# Design notebook: a 63-residue minibinder against a bacterial HTH tetR-type protein

The target is the HTH tetR-type domain-containing protein from Moraxellaceae, possibly a single domain of it.

Target sequence: MTIKKRHVLETALFLFHQEGFSNVGVDRIIAESKIAKMTFYKNFPSKIQLIEACLREESLQIQAAIHEKLARCQTHEPLEKLKAIYNWHHALIHSEGFNGDLFHKAASTFLQQDSEVFAIIDQHKTWQFKLIKAQLLQLQIRQPDTLASLLVNLLDGMLCNAKHDLISSGGVDHDLWQLFEHCLIQQKISLSA

Starting binder: MKKVDYEKLMKKYQKEGKKVLKDEDITIDDLFNPKNPEERKRYAALQSKYGMAIFFLALYEML

Modelled complex:
């Protein structure tokens, strides 16, 4: 990827995070990135192709951040890694300026449209599911697919409800890990029976 | 610090989750195991809107 293409991509990512997809036009991205209009269209023939590139880049950045957090785990036990994944999302929703994740915004805007946006979201969700399932398999959980889906839904619910239900409800999200962990322990014990 | 009231939270979201599944005529198992790209899209929209309700309903059914 060229330096100019990356600069446009990073500018667009920042603006889309702050204002959403609908409120940010190509002309504004060109102006903010200080690139010639012709150079922009050589790299991104349409706004939807730019959005697709932004979602791919966002997925890569999230994967790198989560893997970095996992590399810092002290014991590297599967349960510690699952908690690290939860804690990464918990920290994200409490970060200053958090206004929803880019994949949720894209799903709300483009799910019914003929584009690559859904495929990119699905690949990201599949990566997340597989990462979680790998840890559950090491724990010898009775229903690893179901528990992986359960945790993915918890993380999605946190991202979607952060502003209103979770942050303002007196710390409800601090204890949501405990609910998942309780379910996990019950499934491990059930395998022993 | 305020204690989490798991029973109140669980009842709120379980009620919402049951309504969503009934209105869509699907089960938790259906939702977690989409069979084709159209179902993947449909269920992604439900998870985006009702993820917390889906979590608590699925949690209840597993416990």

Structures and outcomes alike are computed, not measured: each effect reported here rests on how a structure prediction model scores the interface.

## 1. G51Q and F55L

Design 1 combines G to Q at position 51 with F to L at position 55, both in the binder's helix 4. The modelled interface deteriorates greatly, and the starting design remains the running best. There, F55 sits against the target's L150 and L154, while G51 makes only slight contact with N153 and G157. The model finds no reliable placement for the new version, so its contacts cannot be compared. Leucine is nonpolar but lacks the aromatic ring, which may matter here; the pair leaves the blame unassigned.

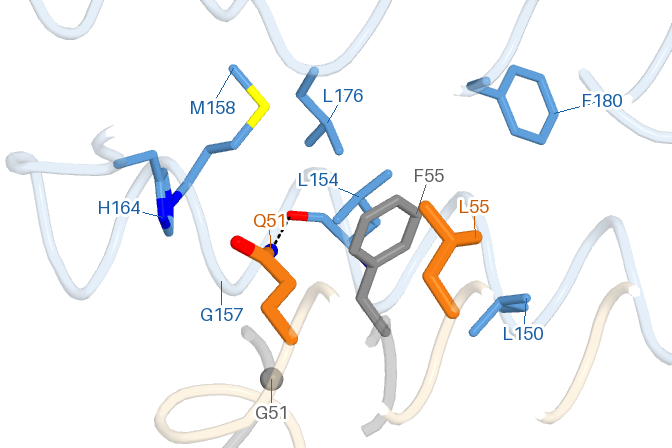
Close-up of G51Q and F55L near target residues L150, L154, G157, M158 and L176, with the old side chains gray, the new ones orange and the target's residues blue. Only one of the repeated predictions is pictured each time, with dashes for its possible hydrogen bonds; the discussion ignores those that don't recur across predictions.

## 2. Y6S and L59F

Design 2 carries Y to S at position 6 in helix 1 and L to F at position 59 in helix 4. Predicted affinity is lower, so the running best stands. Y6 had lain against the target's D175 and L179; S6 only grazes L179. L59 had touched L150, L179 and C183, but F59 keeps C183 alone. The binder also shifts, and R40 loses its salt bridge with the target's D122. Serine's small, polar side chain probably covers less of this surface, though the two substitutions are not separated.

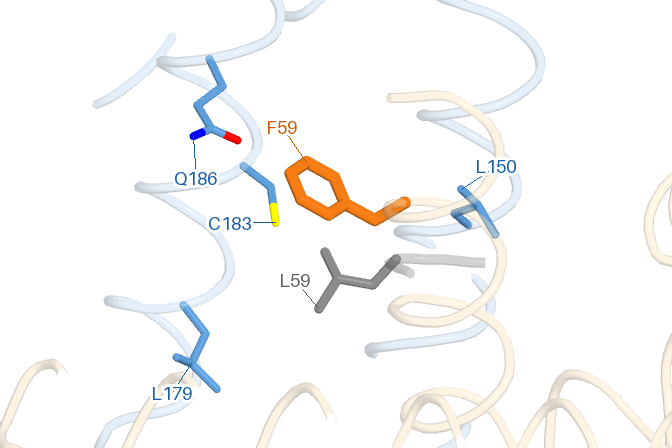
Close-up of L59F with target residues L150, L179, C183 and Q186.

## 3. F55L and L59Y

Design 3 pairs F to L at position 55 with L to Y at position 59. Together they are predicted to be strongly deleterious, and the running best is unchanged. Both original side chains touch the target's L150; F55 also reaches L154, and L59 reaches L179 and C183. No trustworthy arrangement emerges for the variant. Tyrosine brings a polar hydroxyl to a largely nonpolar patch, a possible reason for the loss, but F55L is present as well.

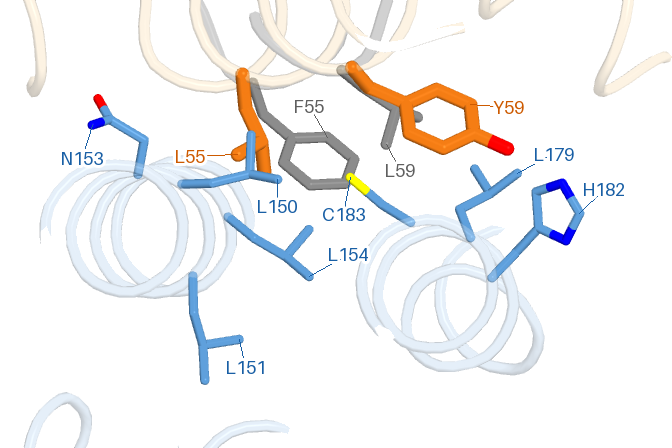
Close-up of F55L and L59Y, the variant laid onto the earlier design's pose, with target residues L150, L154, L179 and C183.

## 4. V4K and A58I

Design 4 changes V to K at position 4 in helix 1 and A to I at position 58 in helix 4. The modelled interface improves, and both substitutions enter the running best. V4 had only a light contact with the target's V172, and K4 has no lasting one. A58 merely brushed L150, whereas I58 rests against S149 and L150. A larger nonpolar side chain beside L150 plausibly helps. S48 also gains a hydrogen bond from its backbone to H104, while Q47 loses its packing against N153.

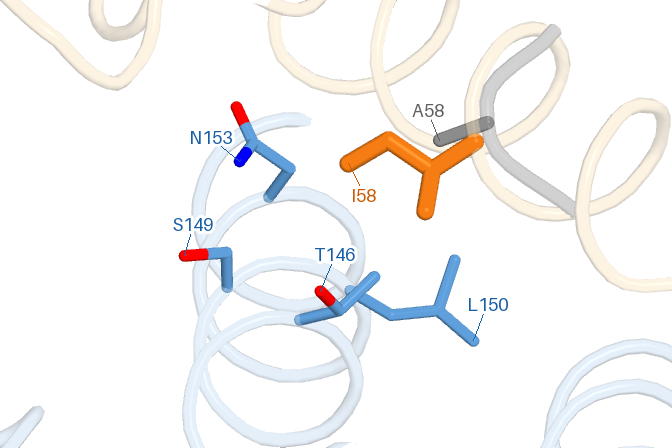
Close-up of A58I with target residues T146, S149, L150 and N153.

## 5. M52L and I58A

Design 5 puts M to L at position 52 and returns I to A at position 58, both in helix 4. Predicted affinity is lower; neither substitution is kept. M52 had spanned the target's L154, G157, M158, I167 and L176, but L52 touches only G157 and N161. A58 falls back to a faint contact with L150, and neighboring L59 loses that residue too. The reduced nonpolar contact fits the result, without showing which substitution costs more.

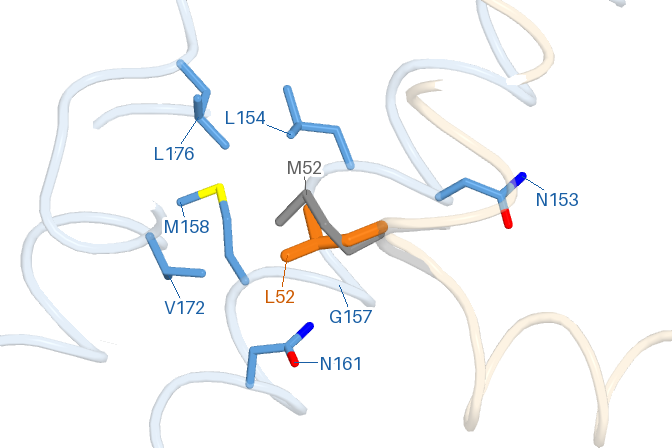
Close-up of M52L with target residues L154, G157, M158, N161 and L176.

## 6. L9M and F56D

Design 6 joins L to M at position 9 in helix 1 with F to D at position 56 in helix 4. The pair is predicted to be highly damaging, leaving the running best in place. L9 makes slight contact with the target's V172 and L176, while F56 lies against L176 and L179. The variant has no dependable modelled interface to inspect. Aspartate would put a negative charge beside two leucines, a likely problem, although L9M could also contribute.

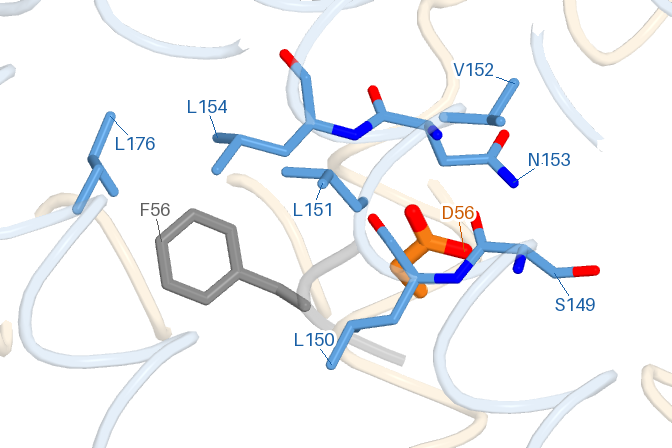
Close-up of F56D, the variant laid onto the earlier design's pose, with target residues L150, N153, L154 and L176.

## 7. S48M and G51P

Design 7 has S to M at position 48 in helix 3 and G to P at position 51 in helix 4. The combination is predicted to be advantageous and becomes the running best. S48 had hydrogen-bonded to the target's H104; M48 instead nestles among F103, H104, A107, I121 and K125. G51 had made only passing contact, whereas P51 settles against D156, G157 and C160. The added nonpolar contact probably outweighs the lost hydrogen bond and some lost contacts at M52 and F56. The two gains are not separated.

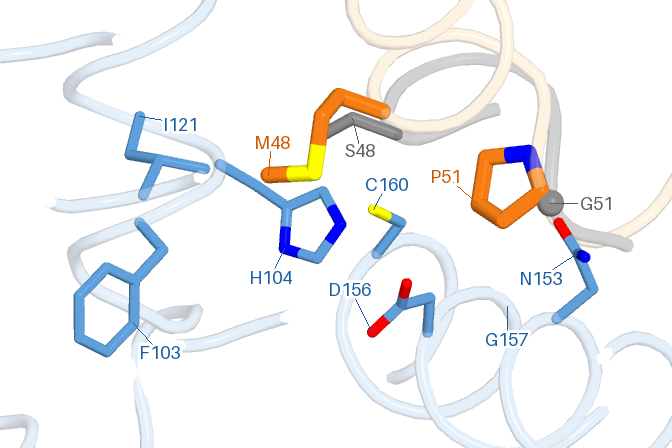
Close-up of S48M and G51P with target residues F103, H104, I121, D156, G157 and C160.

## 8. Y6M, Y13F, F32L and R40K

Design 8 makes four substitutions: Y to M at position 6 and Y to F at position 13 in helix 1, F to L at position 32 in helix 2, and R to K at position 40 in helix 3. Predicted affinity is higher, and all four are carried forward. M6 touches the target's D175, L176 and L179, where Y6 had only L179. F13 gives up a hydrogen bond to D165 and meets N161; L32 loosens its contact with S149; K40 preserves the salt bridge with D122. Wider nonpolar contact at position 6 may help, but no single substitution can claim the gain.

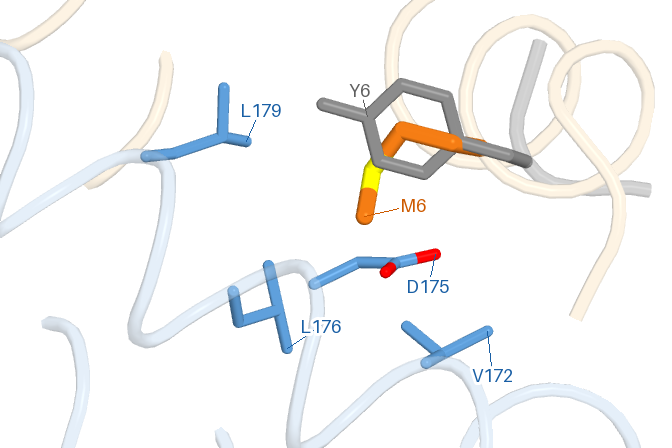
Close-up of Y6M with target residues V172, D175, L176 and L179.

## 9. M6Y, F55H, L59M and L63F

Design 9 returns M to Y at position 6 and adds F to H at position 55, L to M at position 59 and L to F at position 63, the last residue. The modelled interface deteriorates sharply, and the running best holds. Y6 retains only the target's L179. H55 loses L176, though its side chain hydrogen-bonds to the backbone of L150. M59 loses L150, while F63 adds Q186 to C183. Histidine's polarity may suit the nonpolar surroundings of position 55 poorly, but four changes at once prevent a firm assignment.

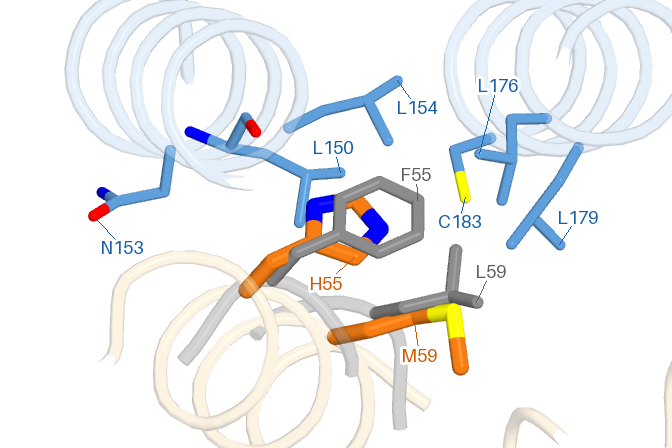
Close-up of F55H and L59M with target residues L150, N153, L154, L176, L179 and C183.

## 10. M6F and K12E

Design 10 tests M to F at position 6 and K to E at position 12, both in helix 1. Together they are predicted to be neutral, and the running best is retained. F6 keeps the target's L179 but loses D175 and L176. E12 forms a hydrogen bond with H164, which K12 only skims. That new bond might offset the thinner contact at position 6, though the pair cannot prove it.

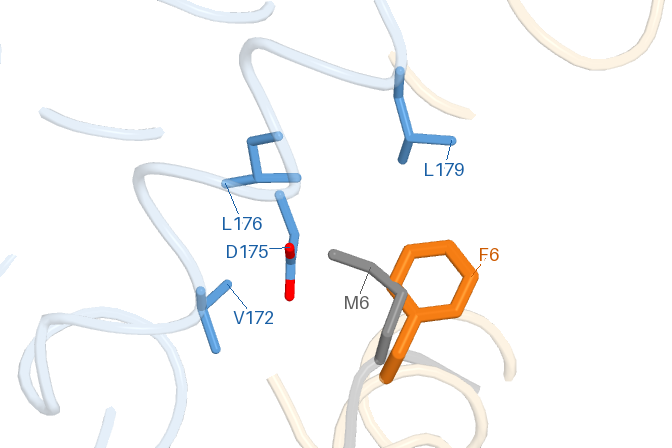
Close-up of M6F with target residues V172, D175, L176 and L179.

## 11. K40E and K41R

Design 11 switches K to E at position 40 and K to R at position 41, in helix 3. The pair is predicted to be tolerated, with essentially no change, so the running best stays. K40's salt bridge with the target's D122 disappears, as expected when a positive charge becomes negative. R41 also lacks the lasting contact that K41 had with F118. These losses do not explain the neutral result; they suggest only that this edge is not decisive in the model.

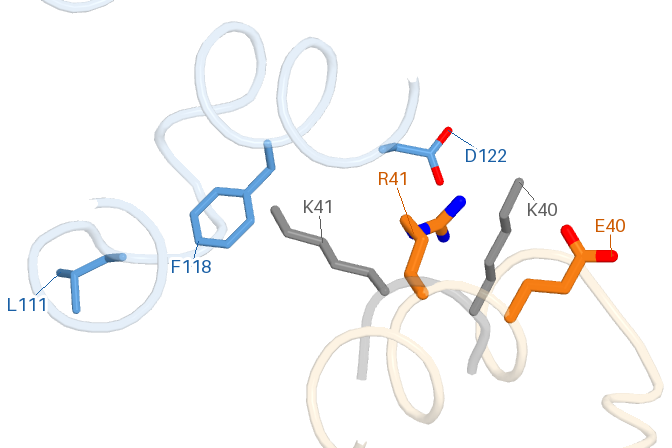
Close-up of K40E and K41R with target residues L111, F118 and D122.

## 12. G17V and Q47L

Design 12 brings G to V at position 17 in helix 1 and Q to L at position 47 in helix 3. Predicted affinity is much lower, and neither substitution is adopted. G17 has no lasting contact with the target, whereas Q47 hydrogen-bonds to N153. Leucine's side chain cannot form that bond, which may contribute. The variant yields no reliable interface, however, and G17V might disturb the binder itself.

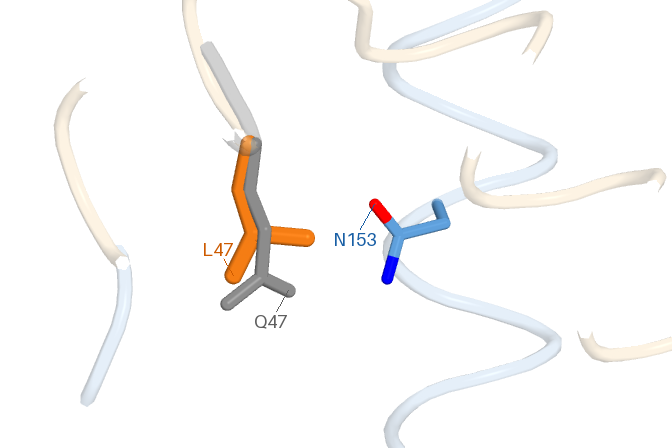
Close-up of Q47L, the variant laid onto the earlier design's pose, with target residue N153.

## 13. L9Y and P51I

Design 13 places Y for L at position 9 in helix 1 and I for P at position 51 in helix 4. The two are predicted to be severely deleterious; the running best survives. Y9 trades the target's L166 for V172 and L179. I51 keeps N153 and gains L154, but loses D156, G157 and C160. The binder shifts, moving M6 from D175 toward H182. Isoleucine is nonpolar too, so polarity alone cannot explain the loss, and the contacts do not settle which substitution drives it.

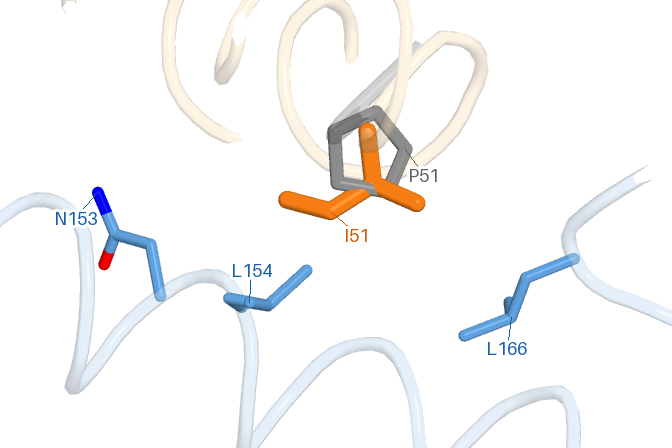
Close-up of P51I, the old binder laid onto the new pose, with target residues N153, L154 and L166.

## 14. K41Y and P51H

Design 14 introduces K to Y at position 41 in helix 3 and P to H at position 51 in helix 4. The modelled interface deteriorates greatly, and the running best is kept. Y41 loses the target's F118. H51 gains hydrogen bonds to N161 and D165 and touches L154, G157 and M158, yet the binder shifts and D5 loses L166. New polar bonds at position 51 evidently do not rescue this combination.

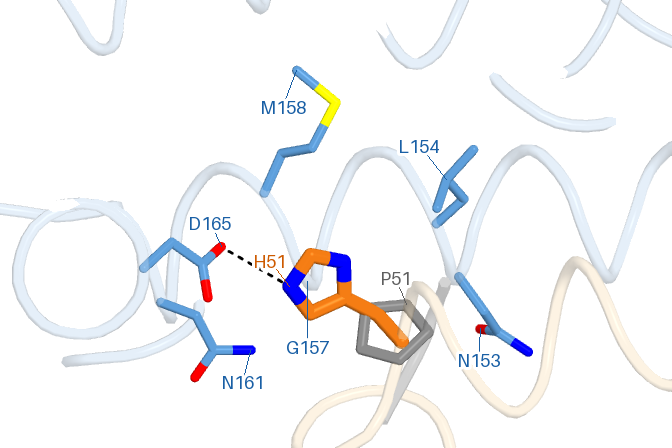
Close-up of P51H, the old binder laid onto the new pose, with target residues L154, G157, M158, N161 and D165.

## 15. L9F and L59K

Design 15 combines L to F at position 9 in helix 1 with L to K at position 59 in helix 4. Predicted affinity is about the same, so the running best does not change. F9 reaches the target's H164, L166, I167, V172 and L176, far beyond the single contact of L9. K59 drops L150 but keeps L179 and C183. The larger aromatic side chain may compensate for a charged one at position 59; each effect alone remains unknown.

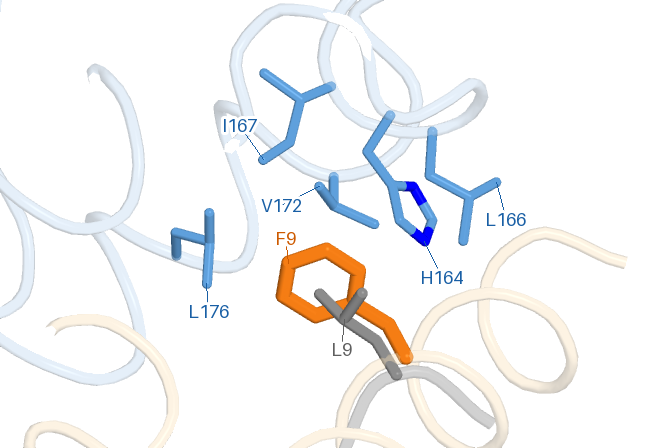
Close-up of L9F with target residues H164, L166, I167, V172 and L176.

## 16. A45S and F55Q

Design 16 alters A to S at position 45 in helix 3 and F to Q at position 55 in helix 4. The pair is predicted to be extremely damaging, and the running best remains. S45, like A45, has only marginal contact with the target. Q55 gains a hydrogen bond to N153 and still touches L150, but gives up L154 and L176. Replacing a nonpolar aromatic side chain with a polar one is a plausible cause, though the binder also shifts and A45S is not excluded.

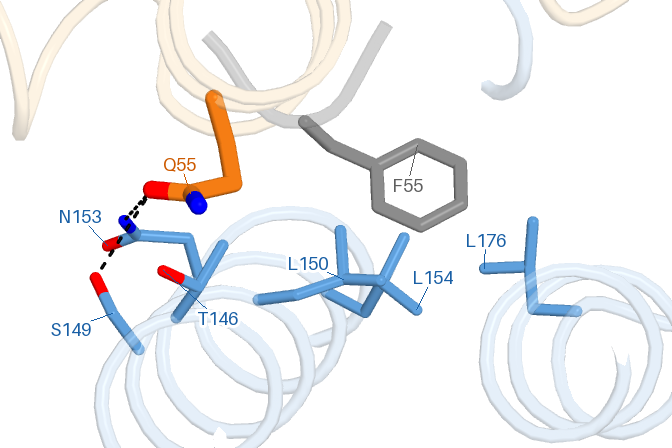
Close-up of F55Q with target residues L150, N153, L154 and L176.

## 17. K12L and P51Y

Design 17 substitutes K to L at position 12 in helix 1 and P to Y at position 51 in helix 4. Predicted affinity is lower, and the running best is not replaced. L12 loses the slight contact K12 had with the target's H164. Y51 hydrogen-bonds to D165 and touches L154, G157, M158 and N161, but the binder now sits differently on the target. Tyrosine's bulk may favor that new placement; the pair leaves this uncertain.

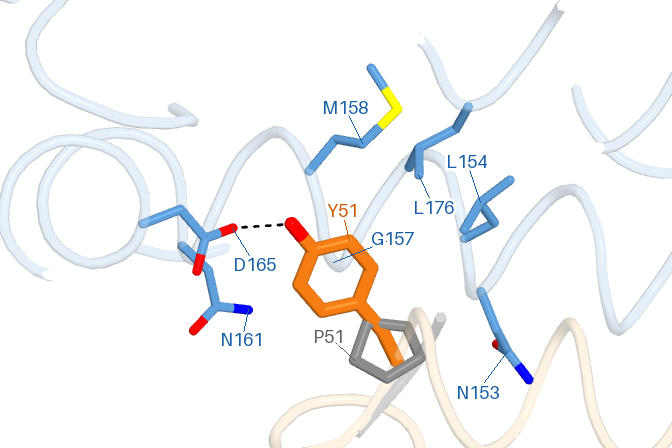
Close-up of P51Y, the old binder laid onto the new pose, with target residues L154, G157, M158, N161 and D165.

## The final design

The overall best is design 8, predicted to be far better than the start. It combines V4K, Y6M, Y13F, F32L, R40K, S48M, G51P and A58I.

Final binder: MKKKDMEKLMKKFQKEGKKVLKDEDITIDDLLNPKNPEEKKRYAALQMKYPMAIFFLILYEML

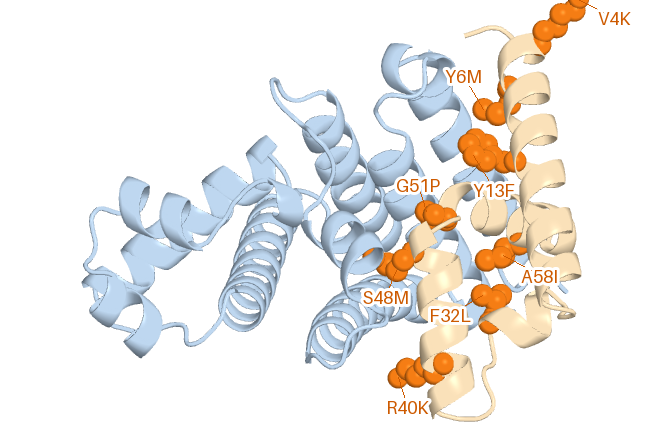
The whole final complex, with the target pale blue, the binder pale orange and the side chains that differ from the start shown as orange spheres.

## What this target wants from a binder

The predictions favor a nonpolar helix 4 laid along the target's L150, L154, L176 and L179. Position 55 looks most demanding: phenylalanine is favored, and every design with leucine, histidine or glutamine there fares far worse, always alongside other changes. Position 58 favors isoleucine over alanine, and position 52 methionine over leucine, again with partners present. Position 59 suits leucine, although lysine is tolerated beside L9F.

At position 51, proline belongs to an improved pair, while designs with isoleucine, histidine or tyrosine do worse, even when they gain hydrogen bonds. Methionine at position 48 fills the area around the target's F103, A107 and I121. Position 6 favors a nonpolar side chain: methionine is in the best design, and phenylalanine is tolerated with K12E.

The lysine at position 40 pairs with the target's D122, yet its loss is tolerated in the model. Keeping glutamine at position 47, with its hydrogen bond to N153, is the cautious choice. Above all, the predictions advise against putting polar or charged groups into the nonpolar center of helix 4, and against judging a substitution by one new hydrogen bond.